Reading a nanobody interface with YhbY

The target is the ribosome assembly RNA-binding protein YhbY: MDMNTKQIKHLKSLGHKLNPIVTVGQHGMKESINNELEIALDYHQLVKLKVSVGDRDARDALVQQIVETHKVLLVQRVGNIALLYRKNKNKPSVFEVSV

The starting nanobody is: EVQLVESGGGVVQPGGSLRLSCAASGFIFRNTVLYWYRQAAGIERELIASILGDTYTYYVDSVKGRFTISRDNSENTMYLQMNSLRAEDTGLYYCAKIPKVRLGDVVPFRGLKKVWGQGTLVTVSS

Co-folded model of the target and the binder:
Amino acid sequence: MDMNTKQIKHLKSLGHKLNPIVTVGQHGMKESINNELEIALDYHQLVKLKVSVGDRDARDALVQQIVETHKVLLVQRVGNIALLYRKNKNKPSVFEVSV
Amino acid sequence: EVQLVESGGGVVQPGGSLRLSCAASGFIFRNTVLYWYRQAAGIERELIASILGDTYTYYVDSVKGRFTISRDNSENTMYLQMNSLRAEDTGLYYCAKIPKVRLGDVVPFRGLKKVWGQGTLVTVSS
């Protein structure tokens, strides 16, 4: 996923207004949480994830796992919040839709 | 030096089982994300499962319910229990890790380098 600086800044701007809609806690990335994240990415393309686990190293490891396994772009991290992006070819571009 | 060594591959009939091992050294094993990939002839390596700790597991749809990933931190070893094997499971199986790096503001999927083992061959045929 090759995006220029302007596109990344635009995603961050769109994401600023979003609330987290998926939370990963101490119960982990079980099948239900993995499915929830996949549905959210397919529907919204730009998703805030709240990572409510352990210390910083645990949070970094989990975000790394999510990036690799769900094949997403990590757009921004602020504390326990990760902003994730994955284009769905069957949906309008987030860059061309007024939200 | 980070080293990953796979073992446990072999020839098995359809419906059979194998247990793969990935012995790791050269890094702190606890709280490291580990992955299993496989590569069939003529195809790029594909992720099939990953594990972080005891509770953060992921499986692709094609192996859900048949494969189980696990780890033993006292042995610095990750496992893949493969049951109900099918011909399409034939391939070279690799374990992998991503070196610990700072996660910046932007991390593209393809930008994360991996450390690979040398692979172990699984052949499912009658």
């Amino acid at each position: 996923m090759d995006m220029n600086t302007k596109q990344i800044k635009h995603l961050k701007s769109l994401g600023h207004k979003l609330n987290p809609i998926v939370t990963v806690g101490q119960h982990g990335m079980k099948e239900s949480i993995n499915n929830e994240l996949e549905i959210a990415l397919d529907y919204h393309q730009l998703v805030k994830l709240k990572v409510s686990v352990g210390d910083r190293d645990a949070r970094d490891a989990l975000v790394q796992q999510i990036v690799e396994t769900h094949k997403v772009l990590l757009v921004q991290r602020v504390g326990n919040i990760a902003l994730l992006y994955r284009k769905n070819k069957n949906k309008p571009s987030v860059f061309e839709v007024s939200v | 030096e980070v080293q990953l060594v796979e073992s446990g591959g072999g020839v098995v009939q359809p419906g059979g089982s194998l247990r793969l091992s990935c012995a790791a050294s050269g890094f702190i094993f606890r709280n490291t994300v580990l992955y299993w990939y496989r590569q069939a002839a003529g195809i790029e390596r594909e992720l099939i499962a990953s594990i972080l700790g005891d509770t953060y597991t992921y499986y692709v749809d094609s192996v859900k319910g048949r494969f189980t990933i696990s780890r033993d931190n006292s042995e610095n070893t990750m496992y893949l229990q493969m049951n109900s094997l099918r011909a399409e499971d034939t391939g070279l199986y690799y374990c992998a890790k991503i070196p610990k790096v700072r996660l910046g503001d932007v991390v593209p999927f393809r930008g994360l380098k991996k450390v690979w083992g040398q692979g172990t061959l699984v052949t499912v045929s009658s």

The site centres on the target helix carrying D60 to T69 and the neighbouring strand, L73 to R77. Numbering is sequential along each chain, without an antibody scheme. All structures and outcomes here are computed predictions, not measurements. Each round modifies the template, the best design so far. Substituted residues belong to the binder, and their contact partners to the target.

Problem 1. In CDR2, T55 grazes the target's H27 to M29, T57's backbone hydrogen-bonds to N34, and Y58 rests on T69 and H70. Is predicted binding diminished by T55S/T57M/Y58Q?

Solution. No, it is about the same, and the template stays. S55 and M57 lack steady contacts, but Q58 hydrogen-bonds to N34 and the M29 backbone, perhaps compensating.

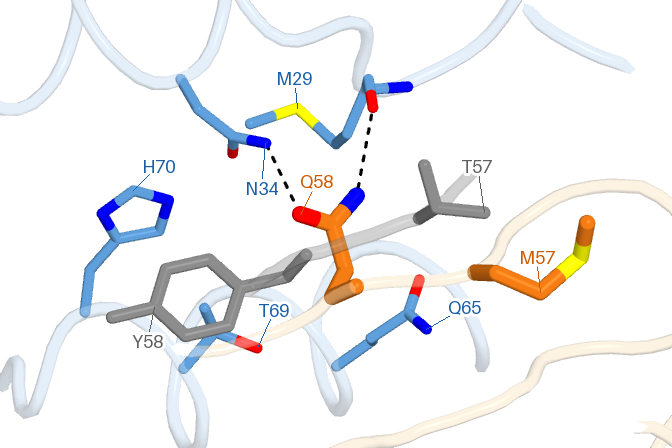
Y58Q and T57M near target M29, N34, Q65 and T69, with old side chains gray, new ones orange and target residues blue. Only one of the repeated predictions is pictured each time, with dashes for its possible hydrogen bonds; a bond that most other predictions lack is treated as absent in the text.

Problem 2. L52 lies against A61 and L62; Y56 meets G28, V53, L62 and Q65; R110, in CDR3, has no steady partner. Characterise the predicted effect of L52S/Y56K/R110Y.

Solution. Strongly unfavourable, with no reliable placement of the binder. Losing two hydrophobic CDR2 side chains is a plausible cause.

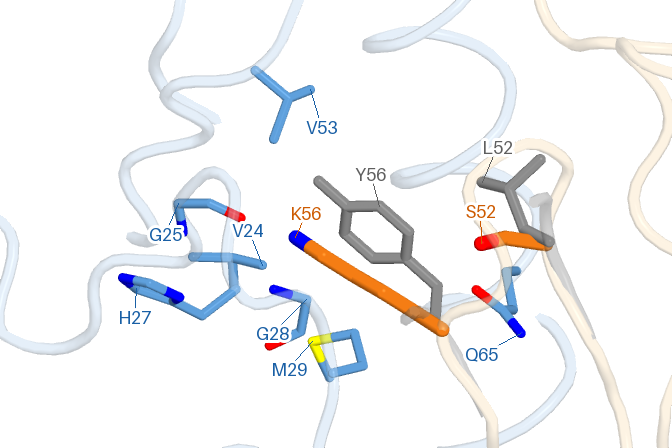
Y56K and L52S overlaid on the earlier pose, near target G28, V53 and Q65.

Problem 3. Y58 touches T69 and H70; in CDR3, I98 touches Q64 and E68, and F109 touches E68 and K71. True or false: Y58W/I98P/F109Y is predicted to outperform the template.

Solution. True, and it becomes the template. W58 keeps T69, P98 keeps Q64, and Y109 adds a backbone hydrogen bond with V72. CDR3 may sit better, though this round credits no single substitution.

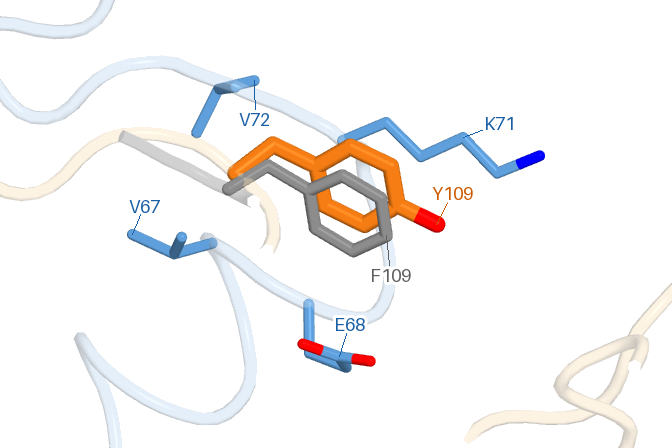
F109Y beside target V67, E68, K71 and V72.

Problem 4. S50, in CDR2, hydrogen-bonds to Q65. Does S50D diminish predicted binding?

Solution. Yes, greatly, and no dependable pose emerges. This spot against the helix probably cannot accommodate a larger, charged group.

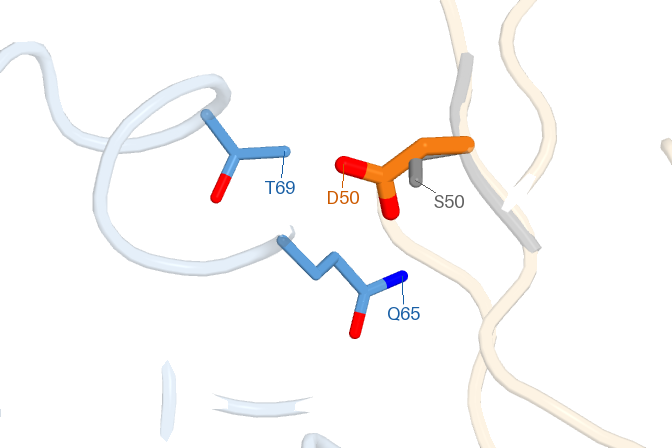
S50D overlaid on the earlier pose, near target Q65 and T69.

Problem 5. V101, in CDR3, only brushes D60 and Q64. Characterise the predicted effect of V101T.

Solution. Favourable: modelled binding improves, and this becomes the template. T101 remains peripheral. Elsewhere L103 gains R77 and V107 gains V75 and Q76, while K100 loses its salt bridge to D57. The benefit may come indirectly, through loop shape.

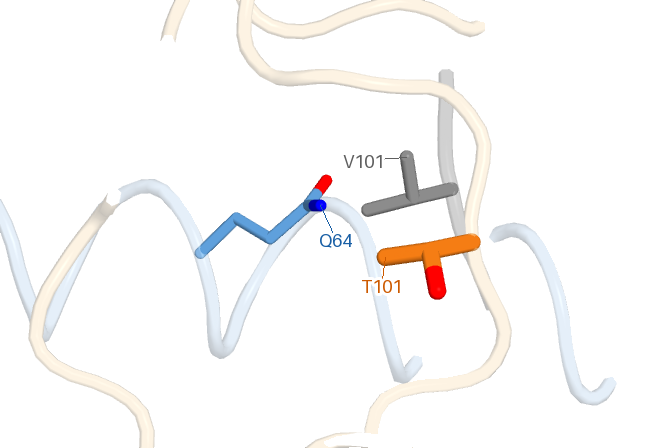
V101T beside target Q64.

Problem 6. L103 nestles among D60, V63, Q64, L74 and R77. True or false: L103I is expected to outperform the template.

Solution. False, it is expected to underperform. I103 retains only D60 and Q64. Branching nearer the backbone may make it harder to span helix and strand.

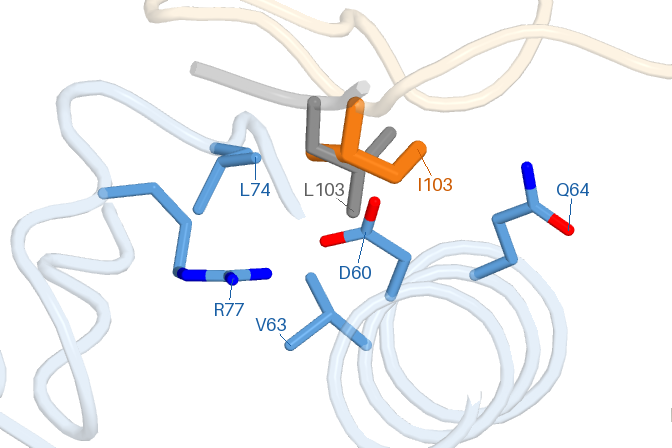
L103I among target D60, V63, Q64, L74 and R77.

Problem 7. K114, in CDR3, forms a salt bridge with E68. Is predicted binding diminished by K114R?

Solution. Yes. The bridge survives, but the backbone hydrogen bonds from P99 to Q64 and L103 to D60 disappear. The bulkier arginine may displace the loop.

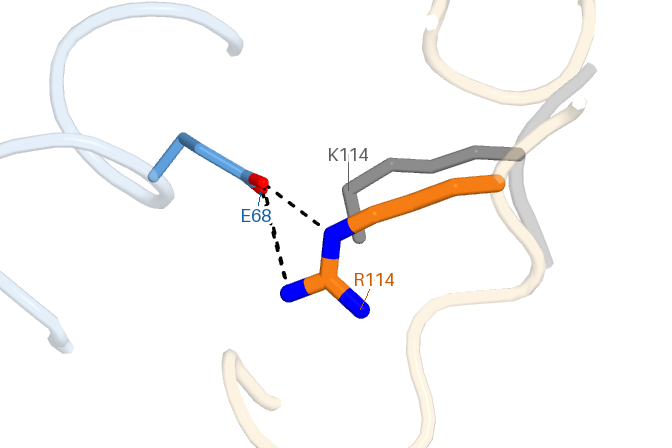
K114R beside target E68.

Problem 8. N31, in CDR1, grazes A61; K100 has no steady partner; P108 rests on I8 and L73. Characterise the predicted effect of N31K/K100R/P108S.

Solution. Unfavourable: modelled binding suffers. None of the new residues makes firm contact, and Y109 loses its backbone pairing with L74. Proline's ring may have helped seat this stretch.

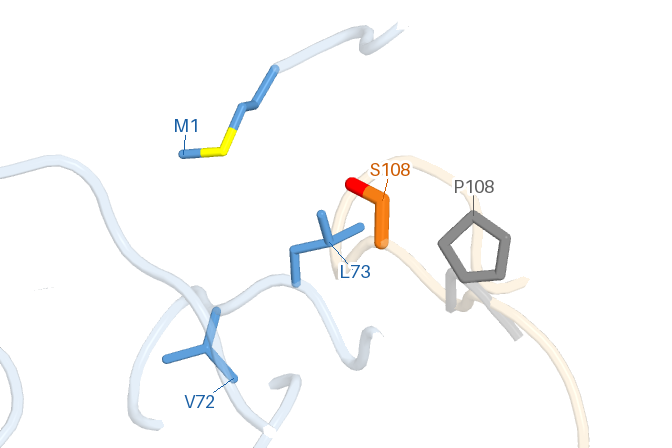
P108S near target M1, V72 and L73, with the old binder overlaid on the new pose.

Problem 9. K100 lacks a partner, L103 spans helix and strand, and G111 skims V67 and E68. True or false: K100R/L103I/G111N is predicted to beat the template.

Solution. False, it is predicted to do worse. R100's backbone bonds to Q64 and N111 makes no lasting contact. I103 holds the helix but misses L74 and R77, a likely cost given round 6.

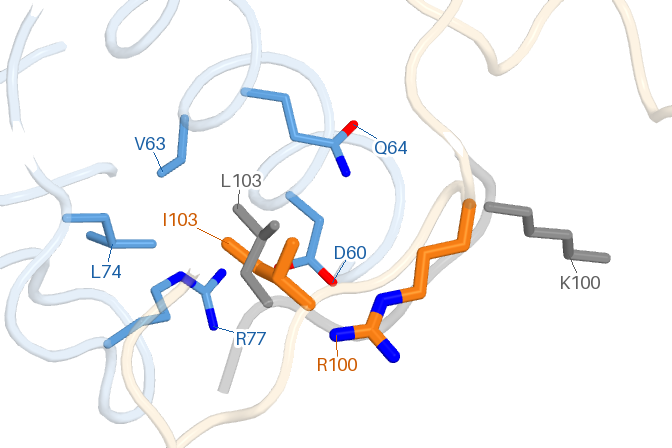
L103I and K100R with target D60, Q64, L74 and R77.

Problem 10. Y56 now touches M29, K30 and Q65 and hydrogen-bonds to N34; R102 lies against R56; P108 meets I8 and L73. Does Y56F/R102A/P108Q diminish predicted binding?

Solution. Yes, sharply. F56, lacking the hydroxyl, loses N34; A102 loses R56; Q108 keeps only L73. Any of these losses could contribute.

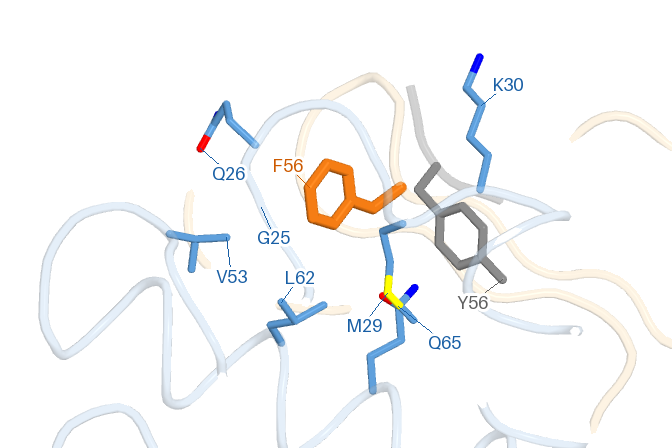
Y56F near target M29, K30, L62 and Q65.

Problem 11. Y56 bonds to N34, L103 bridges helix and strand, and G111 grazes V67 and E68. Characterise the predicted effect of Y56Q/L103Y/G111R.

Solution. Unfavourable. Q56 bonds to the M29 backbone and R111 brushes M3. Y103 rests only on R56, suggesting that its ring does not fit leucine's niche.

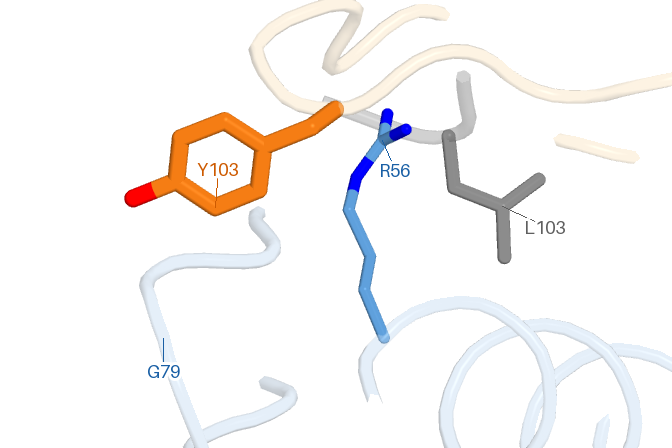
L103Y near target R56 and G79, with the old binder overlaid on the new pose.

Problem 12. R30, in CDR1, has no steady partner; W58 covers T69; Y109 contacts Q64, V67 and L74. True or false: R30K/W58Y/Y109F is expected to outperform the template.

Solution. False, predicted binding is far worse. K30 stays unengaged and Y58 keeps T69, but F109 loses its close packing and backbone bond to L74. Tyrosine's hydroxyl may help position this residue, though that change is not isolated.

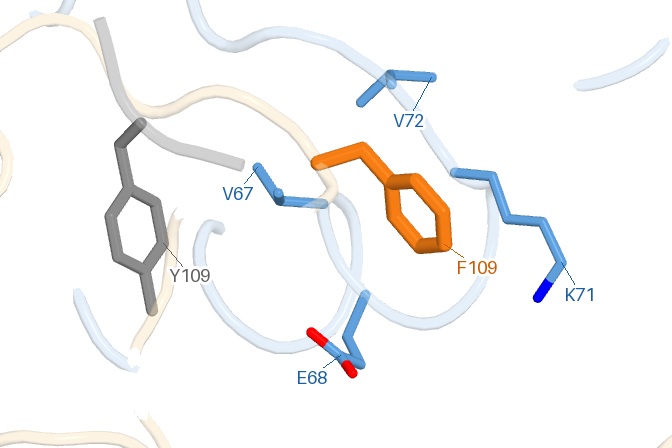
Y109F near target V67, E68, K71 and V72, with the old binder overlaid on the new pose.

Problem 13. N31 skims A61, L103 reaches from D60 to R77, and G104 brushes R77. Is predicted binding diminished by N31K/L103I/G104P?

Solution. No, it is roughly level, and the template stays. I103 keeps L74 this time, while K31 and R102 form salt bridges with D57, and D105 with R56. These may offset isoleucine's cost.

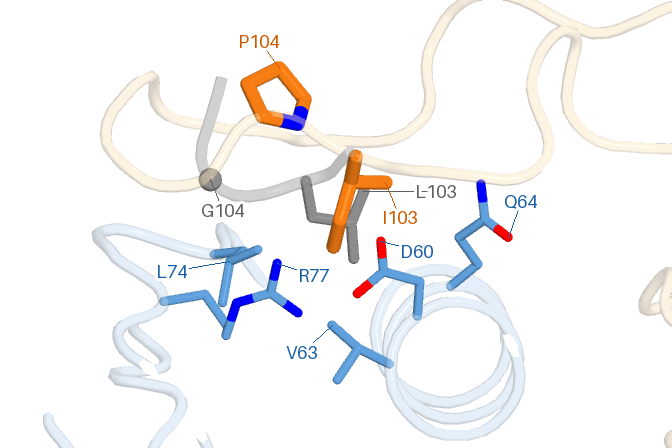
L103I and G104P with target D60, Q64, L74 and R77.

Problem 14. W58 leans on T69. Characterise the predicted effect of W58Y alone.

Solution. Unfavourable: modelled binding weakens. Y58 still touches T69, so the contacts do not explain the drop; tryptophan's broader ring may cover more surface.

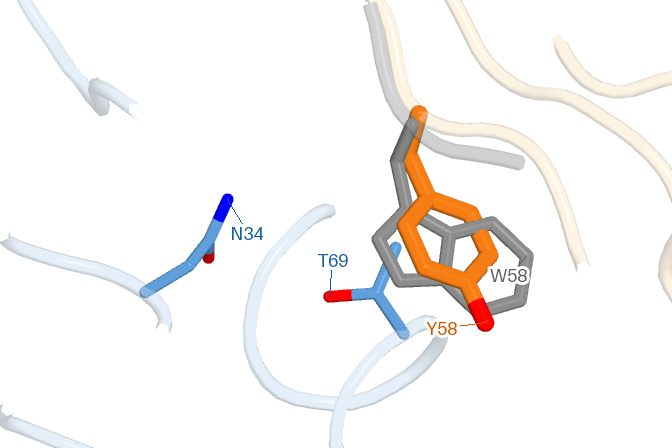
W58Y beside target N34 and T69.

Problem 15. G104 lightly touches R77. True or false: G104P alone is predicted to outperform the template.

Solution. False, the two roughly tie, and the template stays. P104 has no steady contact, and the loop apparently tolerates its rigidity.

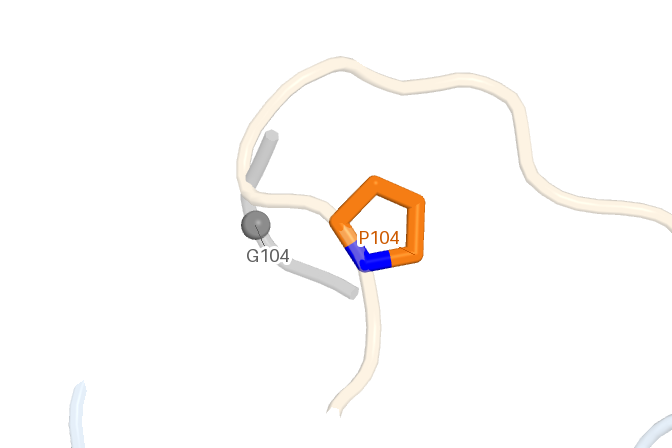
G104P, with the old binder overlaid on the new pose.

Problem 16. S50 bonds to Q65, P99's backbone bonds to Q64, and K114 pairs with E68. Does S50H/P99Y/K114L diminish predicted binding?

Solution. Yes, severely, leaving no trustworthy pose. Leucine cannot form the salt bridge and histidine may crowd Q65, but the causes cannot be separated.

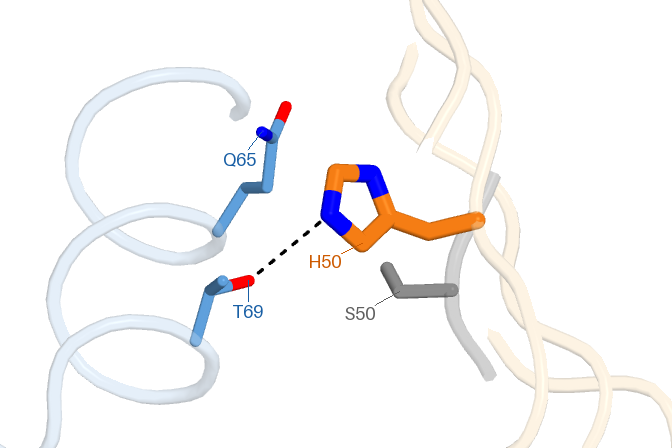
S50H near target Q65 and T69.

Problem 17. P99 bonds to Q64, P108 sits on I8 and L73, and G111 skims V67 and E68. Characterise the predicted effect of P99E/P108S/G111R.

Solution. About neutral, and the template stays. E99 and S108 make little contact, but the pose shifts. A salt bridge from R111 to D2 and new CDR2 hydrogen bonds may compensate.

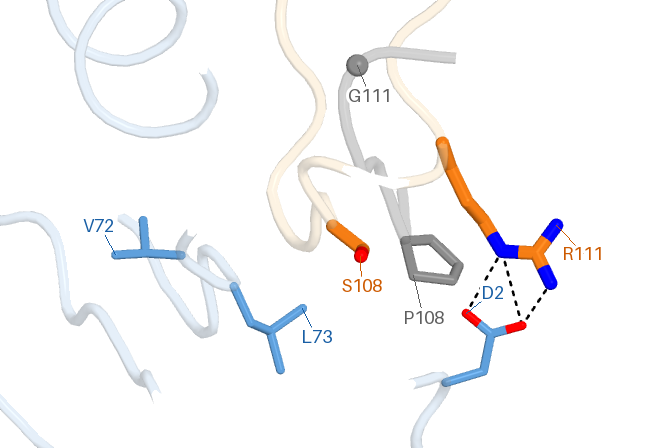
P108S and G111R near target D2, V72 and L73, with the old binder overlaid on the new pose.

Problem 18. R102 lies against the target's R56, although both are positive. True or false: R102L is expected to outperform the template.

Solution. False, predicted binding is much worse. L102 moves onto Q64, while L103 loses its packing against V63 and Q64 and its backbone bond to D60. The new leucine may displace its neighbour, outweighing any relief from repulsion.

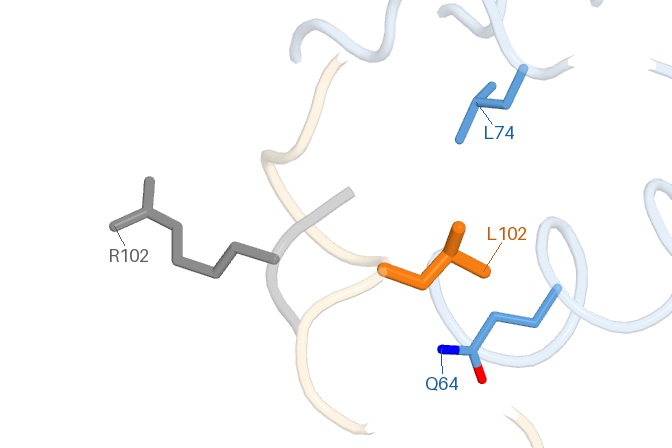
R102L near target Q64 and L74, with the old binder overlaid on the new pose.

The best design carries Y58W/I98P/V101T/F109Y, from rounds 3 and 5: EVQLVESGGGVVQPGGSLRLSCAASGFIFRNTVLYWYRQAAGIERELIASILGDTYTWYVDSVKGRFTISRDNSENTMYLQMNSLRAEDTGLYYCAKPPKTRLGDVVPYRGLKKVWGQGTLVTVSS

It is predicted to bind far better than the start, with moderate confidence in the modelled interface.

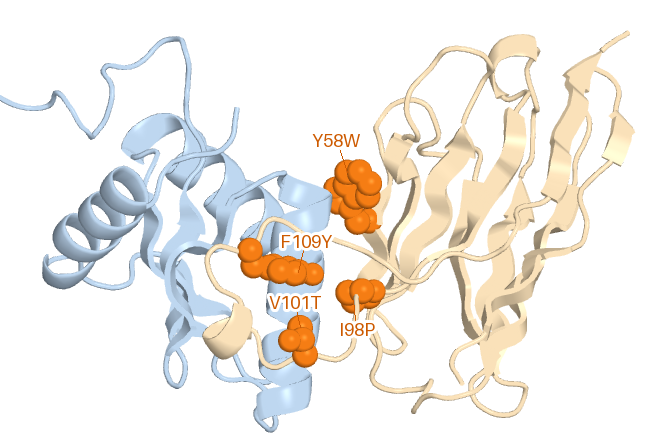
The final complex, with target pale blue, binder pale orange and substituted side chains as orange spheres.

The predictions favour a binder that grips both helix and strand. In CDR2, they favour a small serine at 50 against target Q65 and a broad tryptophan at 58 over T69. In CDR3, they favour threonine at 101, arginine at 102, leucine at 103 between helix and strand, and lysine at 114 paired with target E68. The binder's L52, Y56, P98, P108 and Y109 supply further packing, although their support comes only from combined substitutions.

The predictions argue against bulk or charge at 50, smaller rings at 58, and replacing R102 with leucine to remove an apparent repulsion. Even conservative swaps such as L103I and K114R weaken modelled binding on their own, probably because CDR3's contacts depend on the shape of the whole loop.